Designing a minibinder against a bacterial DUF4347 protein

How does a small helical protein grip a surface that mixes exposed hydrophobic side chains, acidic residues and open backbone? Covering the hydrophobic groups is favorable, but each polar group buried with them loses water and needs a new partner. This site on a bacterial DUF4347 domain-containing protein poses that problem for a 68-residue minibinder. All structures and outcomes here are computed rather than measured, and real binding may differ.

Target sequence: MILIVCTDDDSLVTIANRSIIKNPLTFGLHYQVFQELLPPLAKYENLFIIAHGAFLGDNGMPVIGDQEEDFYLNGSTLYQSIAAIIPGDYQGNVYIDACESADNTEEMLSFAETFYVYFRDKHKDSHVFGVNGCSSGLIPLPDDPKWIPVTLV

Starting binder: QALSFAELQFLHNRAQYILMKAYNRRVGKGLKGRVPTDSEMYEVFKDDPELMRIFLEYRERLREIQAV

A model of the two together, with the target as the first chain:
């Protein structure tokens, strides 16, 4: 399942469509999180979240936003926006394909890490991945070395 | 029920989208990447009955989602 978070960018829809055409069994279908009803995620179904690039917001926290620059999410608000479709016994993996979503410092969590803080409390057998930098016309496959695993203790 | 929670999630997501766009448009220039708190939204929306109604419904749906 592909979730499109920032809905004002037709390039995200294009990326999702190309990814599904090339690998339909891996990606399944795509949905726009803030525009439509989301179907439930299957227990072993991998989740791909695509958005505009992550950056450091006004309060020093990593965020993703829309092209209009008037709607923003952090890791908490992203998790809250999709939590209802994730089954309690979920064992799939979550792949956050937003530019710099795995970019961190010693003092600052990445966007993917801020999402994982809320995700891990309910889904201990599942993993979260982000990317460092980015420019891709396709969502990377699960085995692609571009995926950076989130490791928090 | 998954469908019941999916409907609550959708209504919550639509309200969040409306409220956050309204907040950022009212707060204005120089505030990029802002995700407002409930307290910050309350202070901006308290004098607008329509946005305040949407905000209170948003908070109630959030409690229902988090209770699962």
């Amino acid at each position: 399942m592909i979730l499109i978070v920032c809905t004002d960018d037709d390039s995200l829809v294009t990326i999702a469509n190309r990814s599904i055409i090339k690998n339909p069994l891996t990606f399944g279908l795509h949905y726009q999180v803030f525009q439509e009803l989301l179907p439930p995620l299957a227990k072993y179904e991998n989740l791909f979240i695509i958005a505009h690039g992550a950056f450091l917001g006004d309060n020093g926290m990593p965020v993703i936003g829309d092209q209009e620059e008037d709607f923003y999410l952090n890791g908490s608000t992203l998790y809250q926006s999709i939590a209802a479709i994730i089954p309690g016994d979920y064992q799939g993996n979550v792949y956050i394909d937003a530019c710099e979503s795995a970019d961190n410092t010693e003092e600052m969590l990445s966007f993917a890490e801020t999402f994982y803080v809320y995700f891990r409390d309910k889904h201990k057998d599942s993993h979260v991945f982000g990317v460092n930098g980015c420019s891709s016309g396709l969502i990377p496959l699960p085995d692609d070395p571009k995926w950076i695993p989130v490791t928090l203790v | 029920q998954a469908l019941s929670f999916a409907e609550l999630q959708f209504l919550h997501n639509r309200a969040q989208y409306i409220l956050m766009k309204a907040y950022n448009r009212r707060v204005g220039k120089g505030l990029k990447g802002r995700v407002p708190t409930d307290s910050e939204m309350y202070e901006v929306f308290k004098d607008d009955p329509e946005l305040m109604r949407i905000f209170l419904e948003y908070r109630e749906r959030l409690r229902e989602i988090q209770a699962v």

The binder's first helix runs past target L37 and A84, across F34 and F71, to acidic D70. Each mutant is compared with the reference, the best design so far. From here on, residues belong to the binder unless marked as the target's.

The first mutant, F10→I with N24→L, is predicted to be strongly deleterious. In the reference, F10 lies against target Q35, E36 and L37, and N24 hydrogen-bonds to the backbone of target D70. Leucine's side chain cannot make that bond, but the mutant has no reliable placement, and the pair alone cannot apportion the blame.

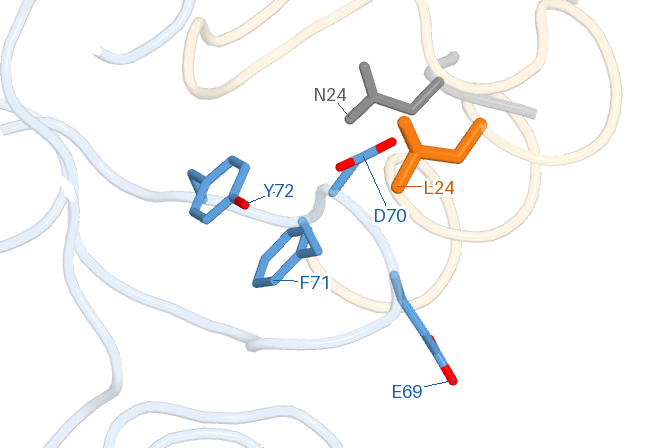
N24→L near target D70 and F71, with the old side chain gray, the new one orange and target residues blue. Dashes in these pictures mark polar contacts in a single prediction; the text counts only contacts that most of the models share.

V35→A with L62→F comes out level. Neither original residue holds a steady contact, and F62, on the third helix, only grazes target Q80. The starting design remains the reference.

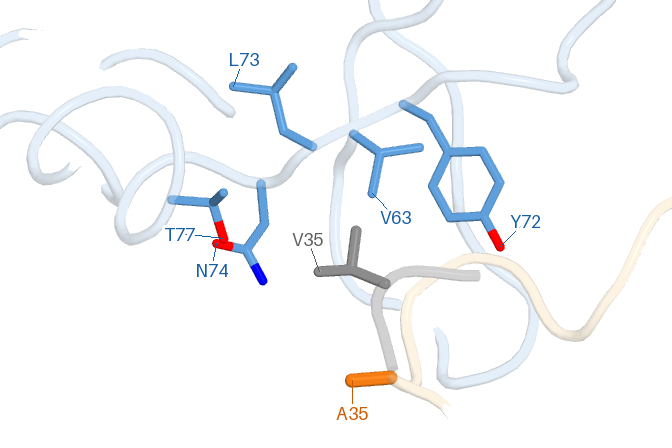
V35→A beside target Y72, L73 and N74.

Y17→H is predicted to be neutral. Histidine rests on target F34 and F71 as tyrosine does, suggesting that a smaller ring serves this aromatic patch about equally well.

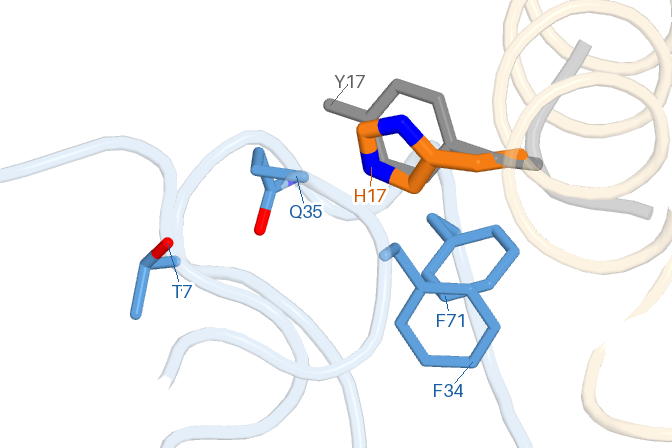
Y17→H with target F34 and F71.

With L31→I and L62→V, computed binding hardly moves. Loop residue 31 skims target D58 before and after, adding a brush with target Y72, while position 62 has no steady partner either way.

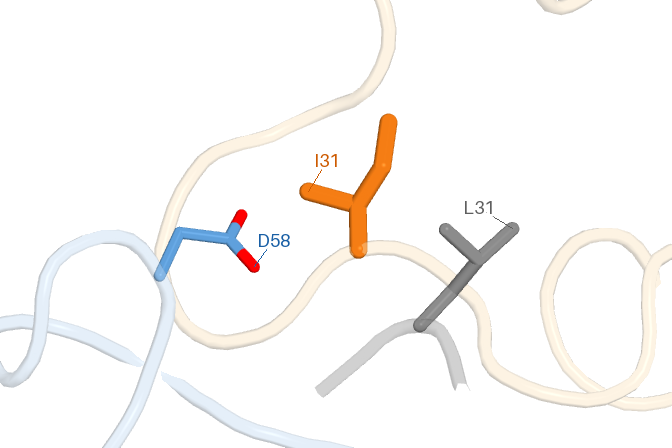
L31→I near target D58, with the old binder laid onto the new pose.

F10→I alone sends computed binding sharply down. The ring that covered target Q35 through L37 is gone, and the binder again cannot be placed reliably. Isoleucine branches close to the backbone and may fit this helical position poorly. This change could account for the first mutant's loss, leaving N24→L unresolved.

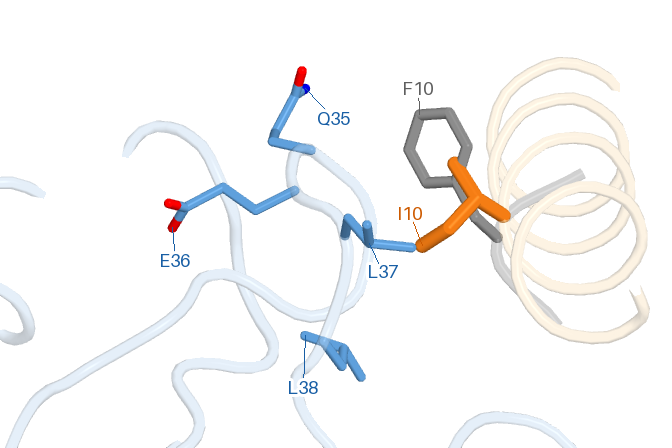
F10→I beside target Q35, E36 and L37.

F10→L with K21→R comes out behind in the prediction. The changes replace both that ring and a lysine that forms salt bridges with target D66, E68 and D70. Arginine keeps the charge, but the modelled complex is too uncertain to show what suffers.

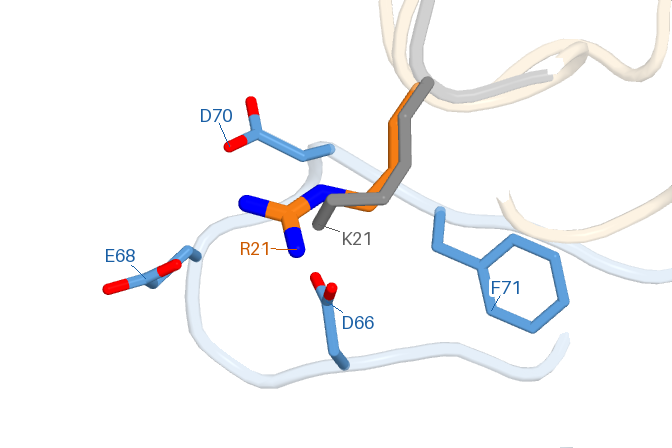
K21→R among target D66, E68, D70 and F71.

Pairing N13→E with L62→V is predicted to be deleterious. N13 sits against target F34 and hydrogen-bonds to the backbone of target S81, whereas the mutant finds no dependable pose. Since L62→V was tolerated in an earlier pair, suspicion falls on glutamate, which is longer, charged and unable to donate a hydrogen bond.

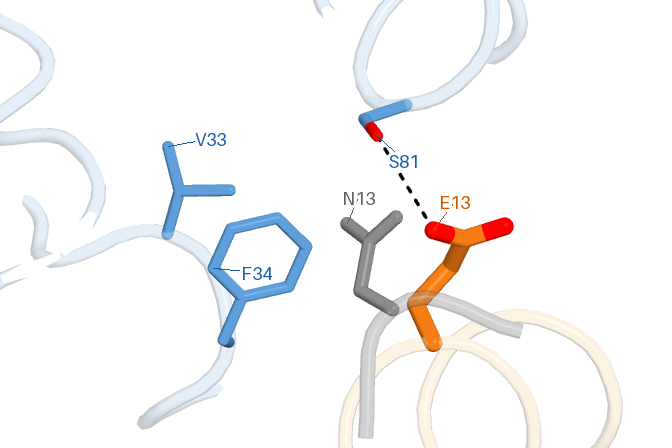
N13→E near target V33, F34 and S81.

M20→Q with R34→H comes out ahead in the prediction and becomes the reference. Glutamine keeps methionine's contact with target F71. In the loop, arginine scarcely reached target D58, while histidine packs against it and hydrogen-bonds to it, although K32 loses a backbone bond to that aspartate. The histidine contact is a plausible source of the gain, but neither change is tested alone.

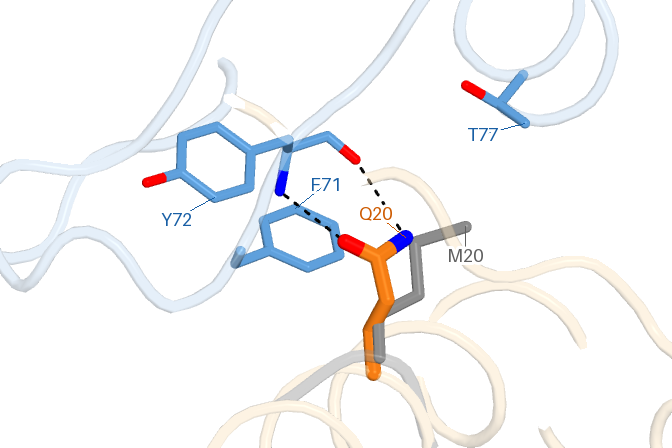
M20→Q beside target F71 and Y72.

Computed binding goes down with G30→M and H34→R. Methionine adds packing on target E69 and D70, where glycine had no steady contact. Arginine bonds to target D58 through its own backbone, and V35 leaves target Y72 and L73. This fits a preference for histidine at 34, though losing a flexible glycine could also disturb the loop.

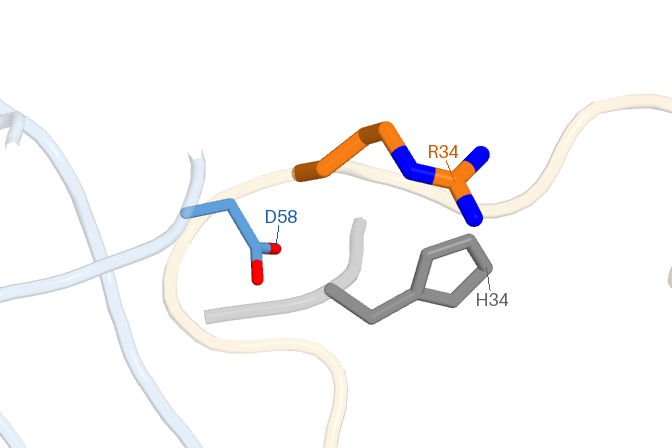
H34→R at target D58, with the old binder laid onto the new pose.

L62→K is predicted to be beneficial and is carried forward. Both side chains lie against target Q80, but now H12 meets that glutamine too, and K32 reaches target F55. Lysine offers a hydrocarbon stem with a water-friendly tip, which may suit this polar neighbor better than the purely hydrophobic residues tried here.

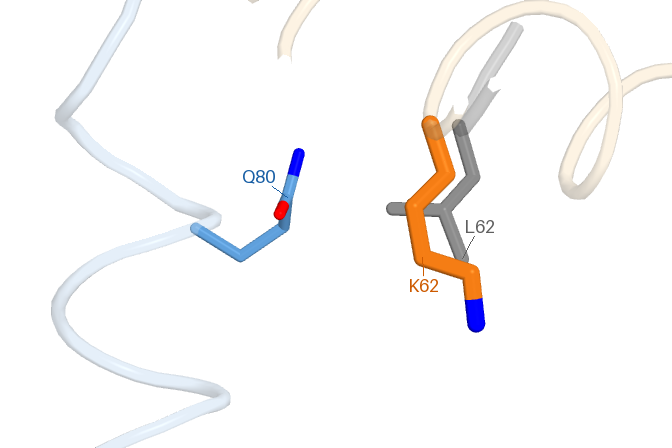
L62→K next to target Q80.

N13→T with Q66→S falls far behind in the prediction. In this reference, N13 hydrogen-bonds to the backbone of target V33 and S81. Threonine retains the packing on target F34 and S81 but loses those bonds, probably because it is too short. Serine at 66 gives up only faint contact with target Q80 and K122, making position 13 the likelier cause.

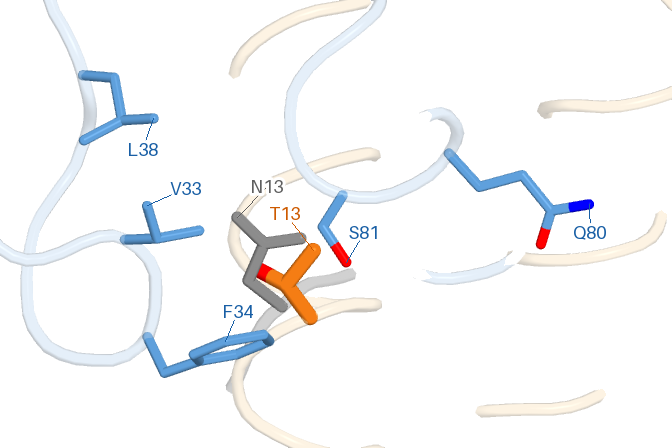
N13→T with target V33, F34 and S81.

For R25→K with I65→Y, computed binding goes down. Lysine drops arginine's salt bridge to target D70, so keeping a charge need not keep a contact. Tyrosine turns a light touch near target Q80 into packing and a bond to its backbone, but Q9 loses its own bond there. Either change could be responsible.

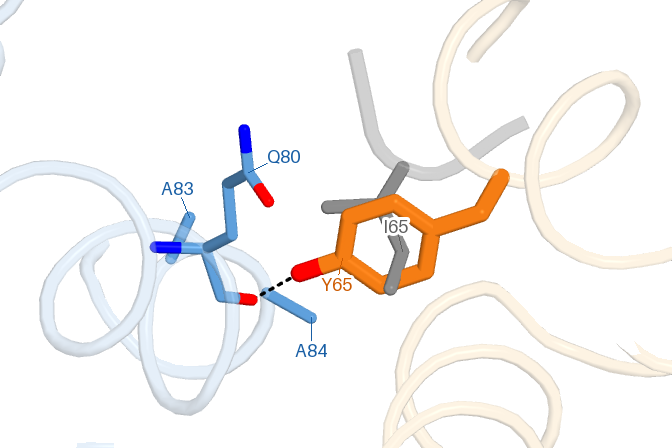
I65→Y near target Q80, A83 and A84.

Combining A6→S with F10→L raises computed binding, and both changes enter the reference. Serine keeps alanine's contact with target L37 and adds a hydrogen bond to the backbone of target L38. Leucine still covers target L37 but no longer target E36. Elsewhere, Q20 gains a bond to the backbone of target Y72, while R14 loses hydrogen bonds and K21 a salt bridge. A ring at 10 is therefore dispensable here, although leucine's earlier loss alongside K21→R suggests that context matters.

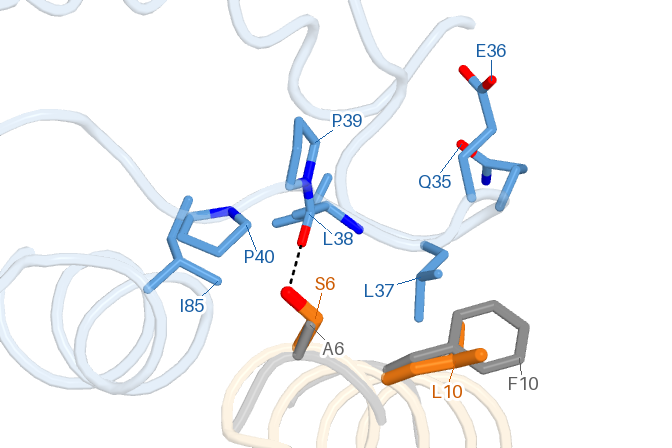
A6→S and F10→L around target E36, L37 and L38.

S6→A with Q9→R is predicted to be strongly deleterious. Q9 hydrogen-bonds along the target backbone from Q80 to A84, and arginine keeps only the bond to target Q80. An amide both donates and accepts hydrogen bonds, which may suit this helix end better than a bulky group that only donates. Alanine also forfeits the bond to target L38, so the loss may be shared.

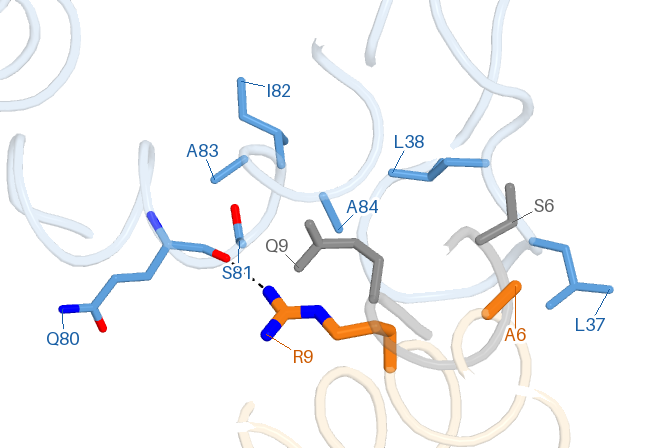
Q9→R and S6→A with target L37, L38 and Q80 through A84.

Computed binding drops steeply with N13→L and K29→T. Position 29 has no steady contact in either form. Leucine still lies on target F34 and S81 but cannot make asparagine's bonds to the backbone, and S6 and Q9 lose bonds too. As with threonine, packing alone appears insufficient at 13.

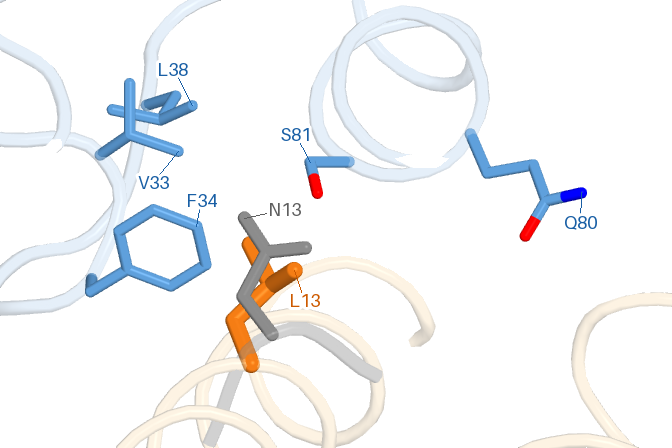
N13→L beside target V33, F34 and S81.

Q9→A with Y17→I comes out far behind in the prediction. Isoleucine preserves tyrosine's contacts with target F34 and F71, whereas alanine abandons glutamine's hydrogen bonds and merely brushes target S81, A84 and I85. New bonds from N13 and Q16 to target S81 do not compensate. The missing amide is the likelier cause, though losing the ring may contribute.

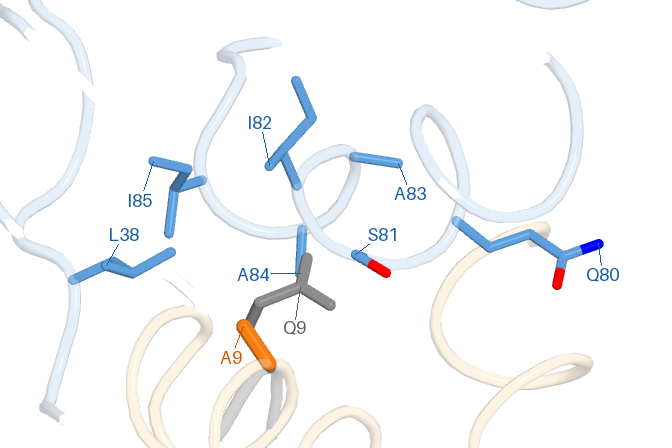
Q9→A near target S81, A84 and I85.

The best design overall carries A6→S, F10→L, M20→Q, R34→H and L62→K. It comes out far ahead of the start in the prediction, with a confidently modelled interface.

Final binder: QALSFSELQLLHNRAQYILQKAYNRRVGKGLKGHVPTDSEMYEVFKDDPELMRIFLEYRERKREIQAV

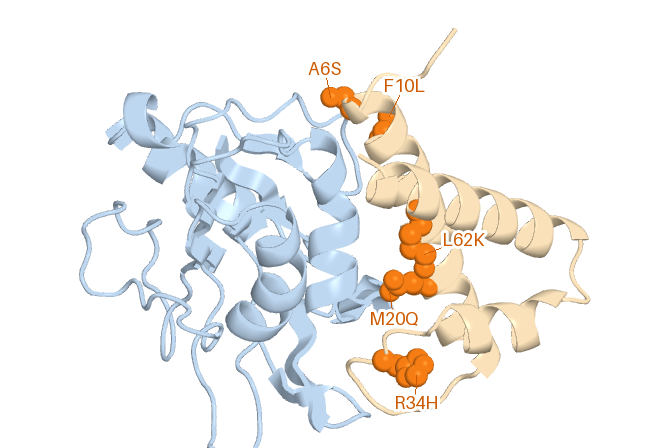
The final complex, with the target pale blue, the binder pale orange and side chains that differ from the start as orange spheres.

The predictions favor a first helix whose neutral polar side chains pair with the target's backbone. The best-supported are Q9, along target Q80 to A84, and N13, at target V33 and S81: every mutant replacing either fares worse, though each also carries a second change. S6, Q20 and N24 extend the pattern to target L38, Y72 and D70. Between these bonds, leucine (alongside S6) or phenylalanine at 10 covers target L37, and tyrosine or histidine at 17 covers target F34 and F71.

At the edges, the predictions favor lysine at 62 beside target Q80 and, less certainly, histidine at 34 against target D58. They argue against isoleucine at 10, against trading away the amides at 9 and 13, and against adding peripheral contacts at the expense of existing ones.